A minibinder against a bacterial VOC family protein

The starting design is a 70-residue minibinder that rests one helix and one strand against its target, a bacterial VOC family protein. All structures and effects on binding here are computed, not measured, with each verdict reflecting how a predicted interface scores.

Target sequence: MSEVIPYLYIKGAAKAIEFYTRAFGARETYARITDGDGRVGHAEITIGASTLMLADEHPEIGVVSPATLGGSHMSFFVAVPDVDDMVKQAVAAGGRLSRPVENKFYGHRAGEITDPFGYRWTLSTKIEDVSEDEVQRRAKEEQKKRAASA

Starting design: SAYEAYYYQEMYIALFFALREALEKGLTEEEAQKVAIQIAEDMGFEVEYLKVKKNEKGYFEATIKARKKQ

Predicted complex (target, then binder):
């Protein structure tokens, strides 16, 4: 076993490939199989070093997209060199910043994009080396802040 | 039937890998198209329309309209 390859079911997969290209620099590998009405039967893309497969949804057999489910139960975590640049690029492509970009107590600057097809993407840049003990200390401080703000 | 849709998905995946192999073997568009049609038929589909062409990156893309025989 060399890797796990996610298979995404999407309402509007052809447009999703366009979005991932503009937002995340995705590259379509090989060429897609299209049905007679222009829906994607199967396609493959790379984002960074990772491969993703995707197709238009088939709700009749329970193969559904986030659009049909009413949300996504998972998210992608992407380590990026510059989260601010990547978020700017993703929003310009049509994504929505669903969690603001912030410096997190564990030494990452991170935010979340929800793409137009309902998938969620946590984009994160490591900005500080933080020891395990210091992360735990900061976590307690962060919890106090949240409790005081409630 | 309810199972018909997942047979289509298997066919699309099979065509994707077959067209990748056809390109590696140096087949023409016409040869790759014949291979793709044969694969769909072997999988039990009646092919109404299947077109293969090289895209601008040199890969074989395909459009297929087919019906599961039954």
């Amino acid at each position: 076993m060399s890797e796990v390859i996610p298979y995404l079911y999407i309402k509007g997969a052809a447009k999703a490939i366009e979005f991932y290209t503009r937002a995340f620099g995705a590259r379509e590998t090989y060429a897609r199989i299209t049905d007679g009405d222009g829906r994607v039967g199967h396609a493959e893309i790379t984002i960074g070093a990772s491969t993703l497969m995707l197709a238009d949804e088939h709700p009749e057999i329970g193969v559904v997209s986030p659009a049909t489910l009413g949300g996504s139960h998972m998210s992608f975590f992407v380590a990026v060199p510059d989260v601010d640049d990547m978020v700017k690029q993703a929003v310009a492509a049509g994504g929505r910043l669903s969690r603001p970009v912030e410096n997190k107590f564990y030494g990452h600057r991170a935010g979340e994009i929800t793409d137009p097809f309902g998938y969620r993407w946590t984009l994160s840049t490591k900005i500080e080396d933080v020891s395990e003990d210091e992360v735990q200390r900061r976590a307690k401080e962060e919890q106090k802040k949240r409790a005081a703000s409630a | 039937s309810a199972y018909e849709a997942y047979y289509y998905q298997e066919m699309y995946i099979a065509l994707f890998f077959a067209l990748r192999e056809a390109l590696e073997k140096g087949l023409t568009e016409e040869e790759a198209q014949k291979v793709a049609i044969q694969i769909a038929e072997d999988m039990g589909f009646e092919v109404e329309y299947l077109k293969v062409k090289k895209n601008e990156k040199g890969y074989f893309e395909a459009t297929i309209k087919a019906r599961k025989k039954q």

Along the binder's first helix, Ala5 touches target Ile61, Gln9 hydrogen-bonds to target Tyr9, and Tyr12 lies against target Gly41. Binder Ile13 meets target Tyr7 and His42, while binder Leu15 meets target Ile33. Binder Phe16 sits among target Tyr30, Ala31, His42 and Glu44, and binder Arg20 leans on the same Tyr30. In the binder's second strand, Tyr59 also contacts that ring, and Ala62 and Ile64 pair backbone to backbone with the target at Arg32, Thr34 and Gly36.

Trial 1. L23V is superior to the start by the score and becomes the running best. Neither leucine nor valine makes lasting contact with the target from this position in the first helix. Binder Lys57 gains a hydrogen bond to the backbone of target Glu28, so the benefit may be indirect.

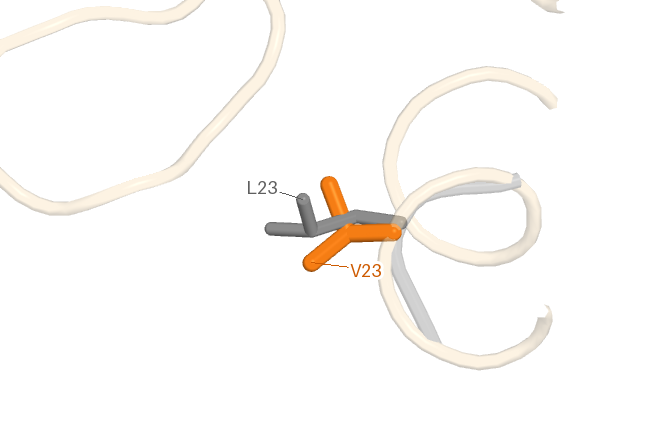
The L23V swap, old side chain gray and new orange, with no target residue near enough to appear in the blue used for the target. In every panel, a dashed line is a polar contact in that particular model; the text follows the consensus of the predictions, so the two can differ.

Trial 2. With A2P+L15I+F16A, predicted binding is weaker. In the binder's first helix, position 2 lets go of target Ile61, and Ile15 only grazes target Ile33. Binder Ala16 touches target Ile33 and His42 but lacks the ring's contacts with target Tyr30, Ala31 and Glu44. Lost packing is a likely cause, though the swaps cannot be judged separately.

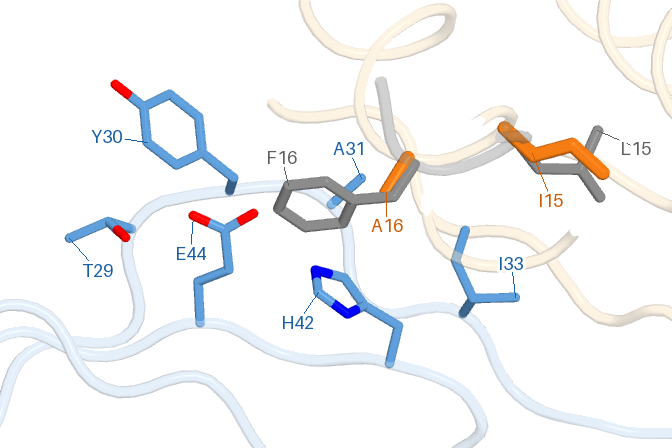
F16A and L15I beside target Thr29, Tyr30, Ala31, Ile33, His42 and Glu44.

Trial 3. A5S+T28S+E61T is far superior by the score, and all three swaps carry forward. Binder Ser5 keeps alanine's packing against target Glu60 and Ile61 and adds a hydrogen bond to Glu60, a natural partner for a hydroxyl. Binder Ser28 lies outside the interface, and binder Thr61 just brushes target Arg32. The binder's Leu19, Val23 and Tyr59 also settle against target Ala31, Tyr30 and Thr29, respectively. Both the bond and the wider packing may contribute.

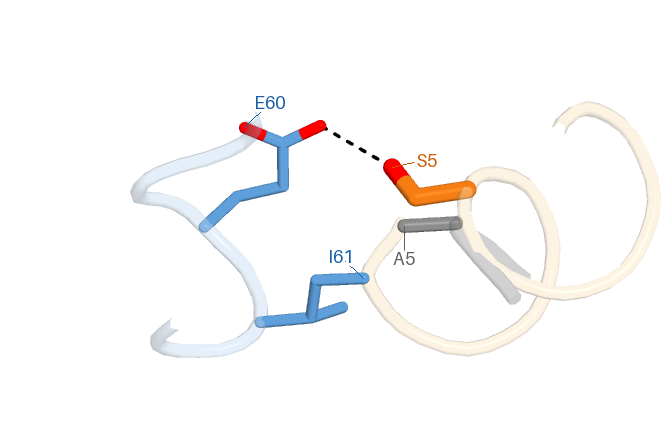
A5S with target Glu60 and Ile61.

Trial 4. I39K+K57E+T61E makes predicted binding much weaker. Binder Lys39 stays clear of the target, binder Glu57 skims target Arg27 and Glu28, and binder Glu61 skims target Ala31 and Arg32. The packing just gained by binder Leu19, Val23 and Tyr59 disappears. This reversal hints that threonine at 61 helps seat the binder, but no swap is isolated.

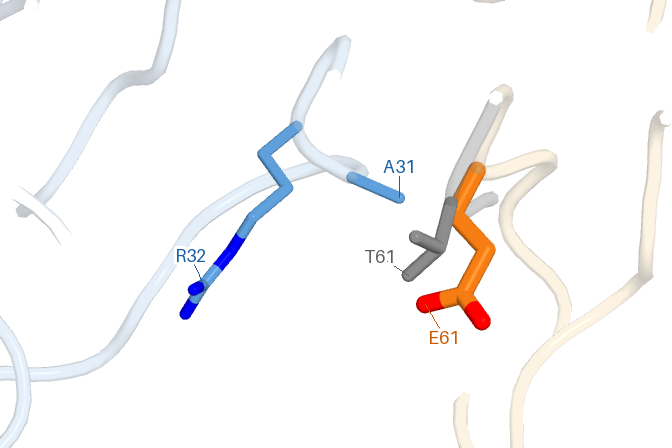
T61E near target Ala31 and Arg32.

Trial 5. Q9E+F16S+V23M is far inferior by the score. Binder Glu9 trades contact with target His58 for a hydrogen bond to target Tyr9, and binder Met23 stays on target Tyr30. Binder Ser16 bonds to the backbone of target Ala31 but gives up much of the ring's packing, while binder Phe60 loses its backbone bonds to target Tyr30 and Arg32. The new polar contacts apparently cannot repay these losses.

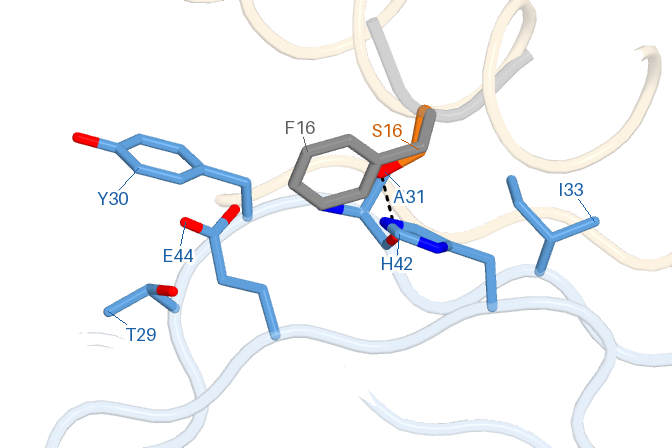
F16S among target Thr29, Tyr30, Ala31, Ile33, His42 and Glu44.

Trial 6. Predicted binding is weaker for S5A+V23R+T61D. Removing the hydroxyl at binder position 5 removes the bond to target Glu60, and binder Arg23 does not keep valine's contact with target Tyr30. Binder Asp61 bonds to the backbone of target Arg32, and other hydrogen bonds appear, but binder Leu19 and Tyr59 lose packing. Added hydrogen bonds need not mean a better interface.

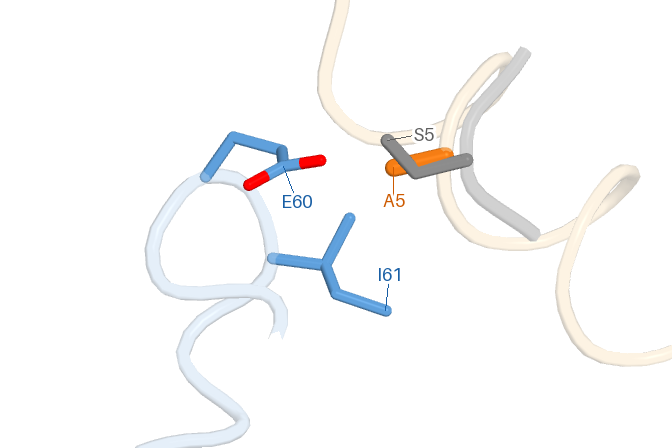
S5A next to target Glu60 and Ile61.

Trial 7. F16N+Y59F+F60Y proves far inferior by the score. The binder cannot be placed reliably on the target, so there are no new contacts to interpret. Replacing the well-packed ring of binder Phe16 with a small polar amide is a plausible cause, although the two strand swaps may share responsibility.

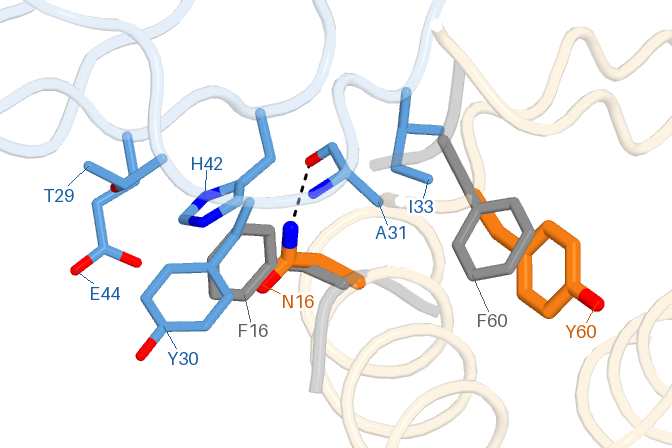
F16N and F60Y with target Thr29, Tyr30, Ala31, Ile33, His42 and Glu44.

Trial 8. E24K leaves predicted binding about the same and is not kept. Neither side chain holds a contact with the target from this spot in the first helix, which may be why reversing the charge matters so little.

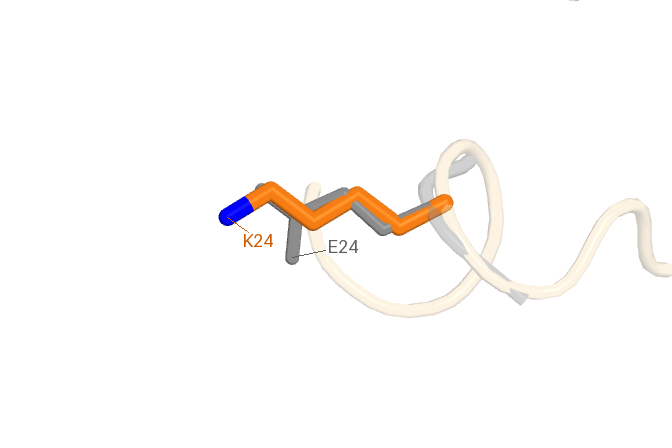
E24K, with no target residue close enough to show.

Trial 9. R20V gives much weaker predicted binding. Valine still touches target Tyr30, as arginine does, but binder Val23, a helical turn away, loses its contact with that ring. Arginine's long, flexible chain may support the packing here in a way that short, branched valine cannot.

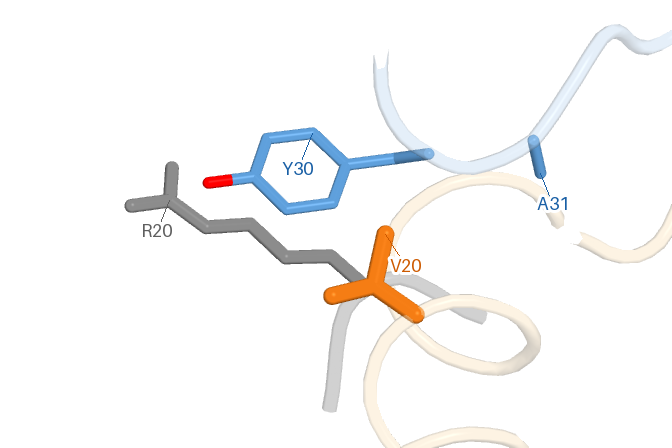
R20V beside target Tyr30 and Ala31.

Trial 10. E24K+I39K+Y59N is superior by the score and becomes the running best. Binder Asn59 gives up tyrosine's contact with target Thr29, stays against target Tyr30, and hydrogen-bonds to the target backbone at Glu28 and Tyr30. An amide, both donor and acceptor, suits such exposed backbone. Binder Lys24 now reaches target Tyr30, binder Ala62 adds a bond to target Thr34, and binder Lys39 remains off the interface. Since E24K alone changes little, Asn59 is an attractive but unproven explanation.

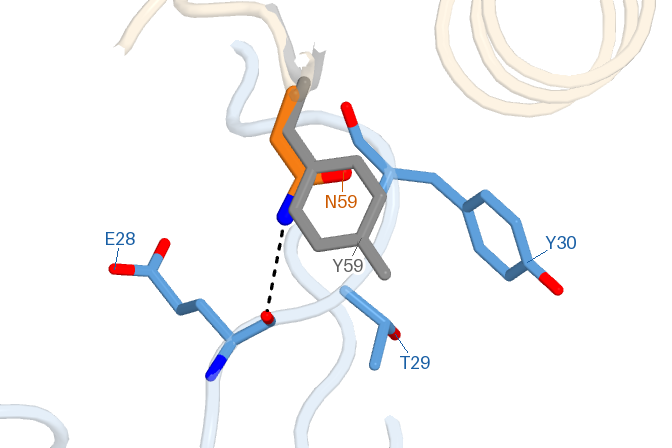
Y59N alongside target Glu28, Thr29 and Tyr30.

Trial 11. F16A on its own is far inferior by the score. Alanine contacts target Ile33 and His42 but no longer spans target Tyr30, Ala31 and Glu44. Binder Val23 and Lys24 also leave target Tyr30, and binder Asn59 loses its bond to target Glu28. This isolated swap suggests that the phenyl ring both fills its site and steadies neighboring contacts.

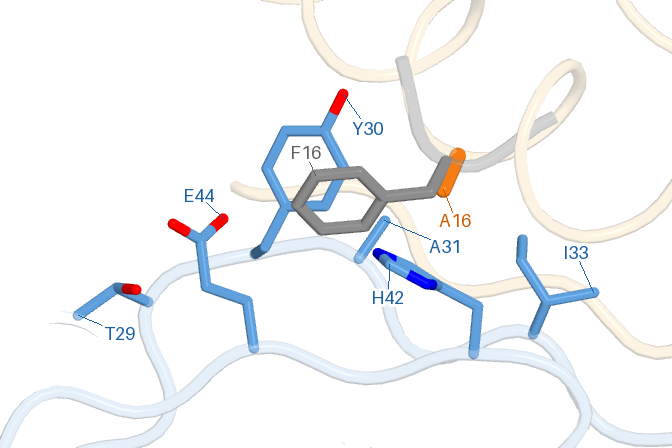
F16A amid target Thr29, Tyr30, Ala31, Ile33, His42 and Glu44.

Trial 12. After I64N, predicted binding is much weaker. The backbone bond from this strand position to target Thr34 survives, but binder Ser5 loses target Glu60 and binder Leu15 loses target Ile33. A new salt bridge between binder Arg20 and target Glu44 does not compensate. The nonpolar isoleucine may help hold the binder's helix in position relative to its strand.

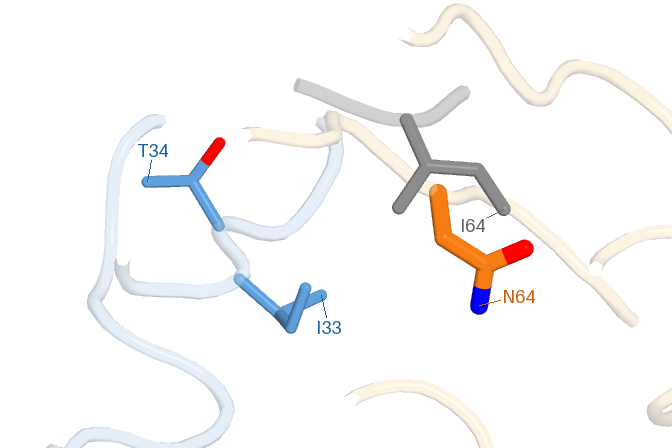
I64N with target Ile33 and Thr34.

Trial 13. L15F is inferior by the score. Both side chains rest on target Ile33, and nothing else changes at the interface, so the contacts leave the result unexplained.

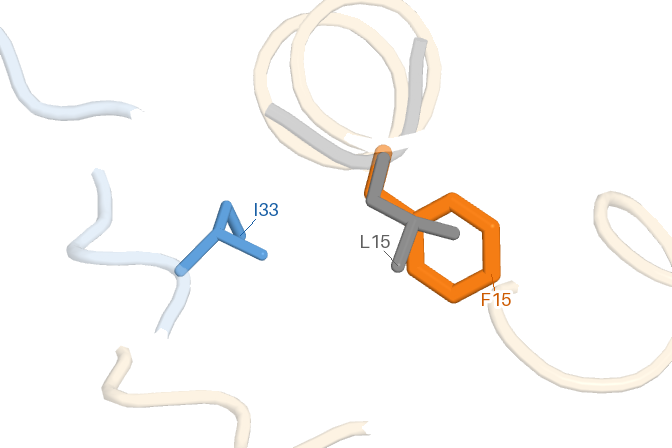
L15F against target Ile33.

Trial 14. L19W+N59M+F60L yields much weaker predicted binding. Despite its bulk, binder Trp19 hardly reaches target Ala31, where leucine fits closely. Binder Met59 touches target Glu28 but lacks the amide's hydrogen bonds, and binder Leu60 contacts target Ala31 while losing the backbone pairing with target Tyr30 and Arg32. Nonpolar contact seems a poor substitute for bonding along this edge.

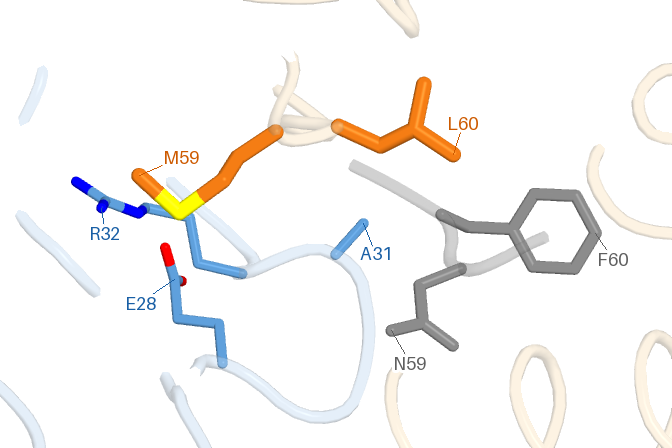
N59M and F60L with target Glu28, Ala31 and Arg32, the old binder overlaid on the new pose.

Trial 15. Y12V+R20Y+F60Y is far inferior by the score. Binder Val12 retains target Ile33 and Gly41 and adds His42, binder Tyr20 stays on target Tyr30, and binder Tyr60 preserves the strand pairing. Only the contact of binder Lys24 with target Tyr30 is lost, which does little to explain so large a drop.

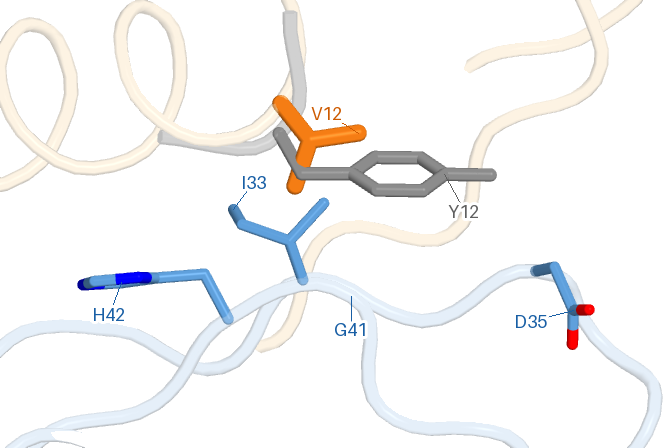
Y12V near target Ile33, Asp35, Gly41 and His42.

Trial 16. I13V is about level by the score, and the running best keeps isoleucine. The smaller valine still reaches target His42 from the helix, so the extra carbon appears dispensable.

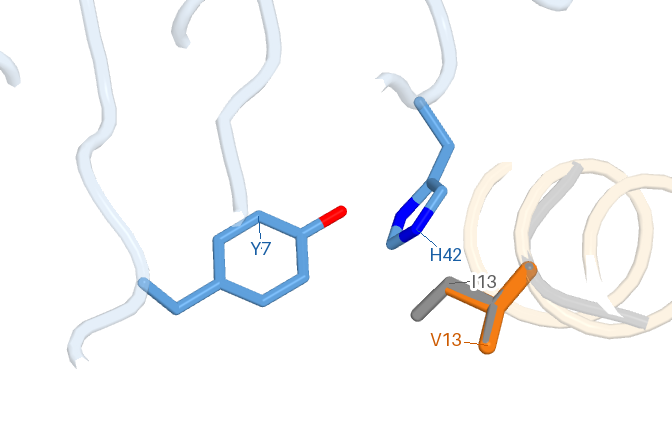
I13V with target Tyr7 and His42.

Trial 17. For A2E+V23L+N59Y, predicted binding is weaker. Binder Glu2 rests on target Ile61, and binder Leu23 maintains contact with target Tyr30. Binder Tyr59 hydrogen-bonds to target Glu28 and packs more broadly, but asparagine's bonds to the target backbone are gone. That fits a preference for the amide, though the return of Leu23, less favored in the first trial, could also matter.

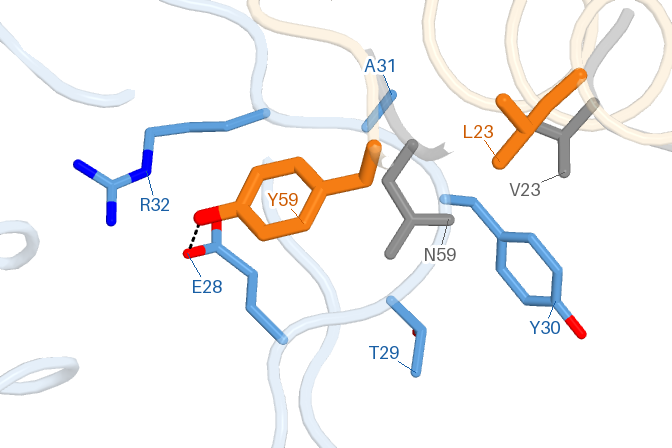
N59Y and V23L beside target Glu28, Thr29, Tyr30, Ala31 and Arg32.

Trial 18. Y12L is inferior by the score. Leucine touches target Ile33 and Gly41 as tyrosine does, yet binder Ser5 parts from target Glu60 and binder Ala62 loses a bond to target Thr34, even as binder Ile64 gains one to target Gly36. A flat ring may cover the surface at a glycine better than a branched side chain does.

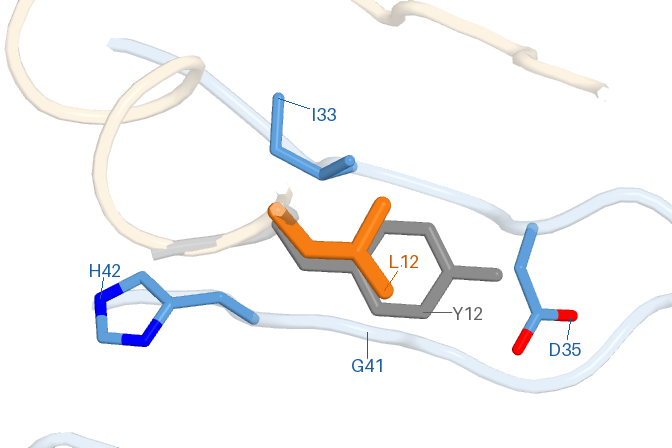
Y12L with target Ile33, Asp35, Gly41 and His42.

The best design overall comes from trial 10 and carries A5S+L23V+E24K+T28S+I39K+Y59N+E61T. Its interface is confidently modelled, and its predicted binding is much stronger than that of the start.

Final design: SAYESYYYQEMYIALFFALREAVKKGLSEEEAQKVAIQKAEDMGFEVEYLKVKKNEKGNFTATIKARKKQ

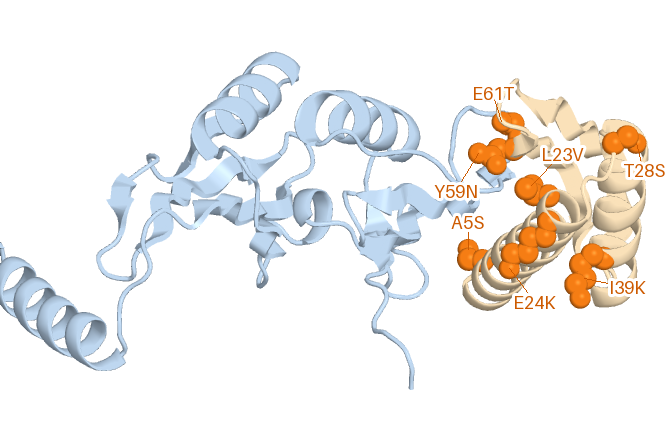
The whole final complex, target pale blue and binder pale orange, with side chains that differ from the start as orange spheres.

Against this target, the predictions favor a helix that packs across target Tyr30, Ala31, Ile33 and His42. The clearest requirement is the large nonpolar ring of binder Phe16, since every design with a small or polar replacement fares worse. Around it, single swaps favor the binder's aromatic Tyr12 over leucine, aliphatic Leu15 over phenylalanine and long Arg20 over valine, with valine preferred to leucine at 23. Binder position 13 accepts isoleucine or valine.

The predictions also favor a binder strand, from Phe60 to Ile64, paired with the target backbone from Tyr30 to Thr34, with nonpolar isoleucine kept at 64. Small polar side chains appear useful at binder Ser5, facing target Glu60, at binder Asn59, facing exposed target backbone, and at binder Thr61, although that evidence comes from combined swaps. The changes to avoid are shrinking the helix's main packing residues at 12, 16 and 20, adding bulk at 15, putting a polar amide at 64, and trading backbone hydrogen bonds for nonpolar contact.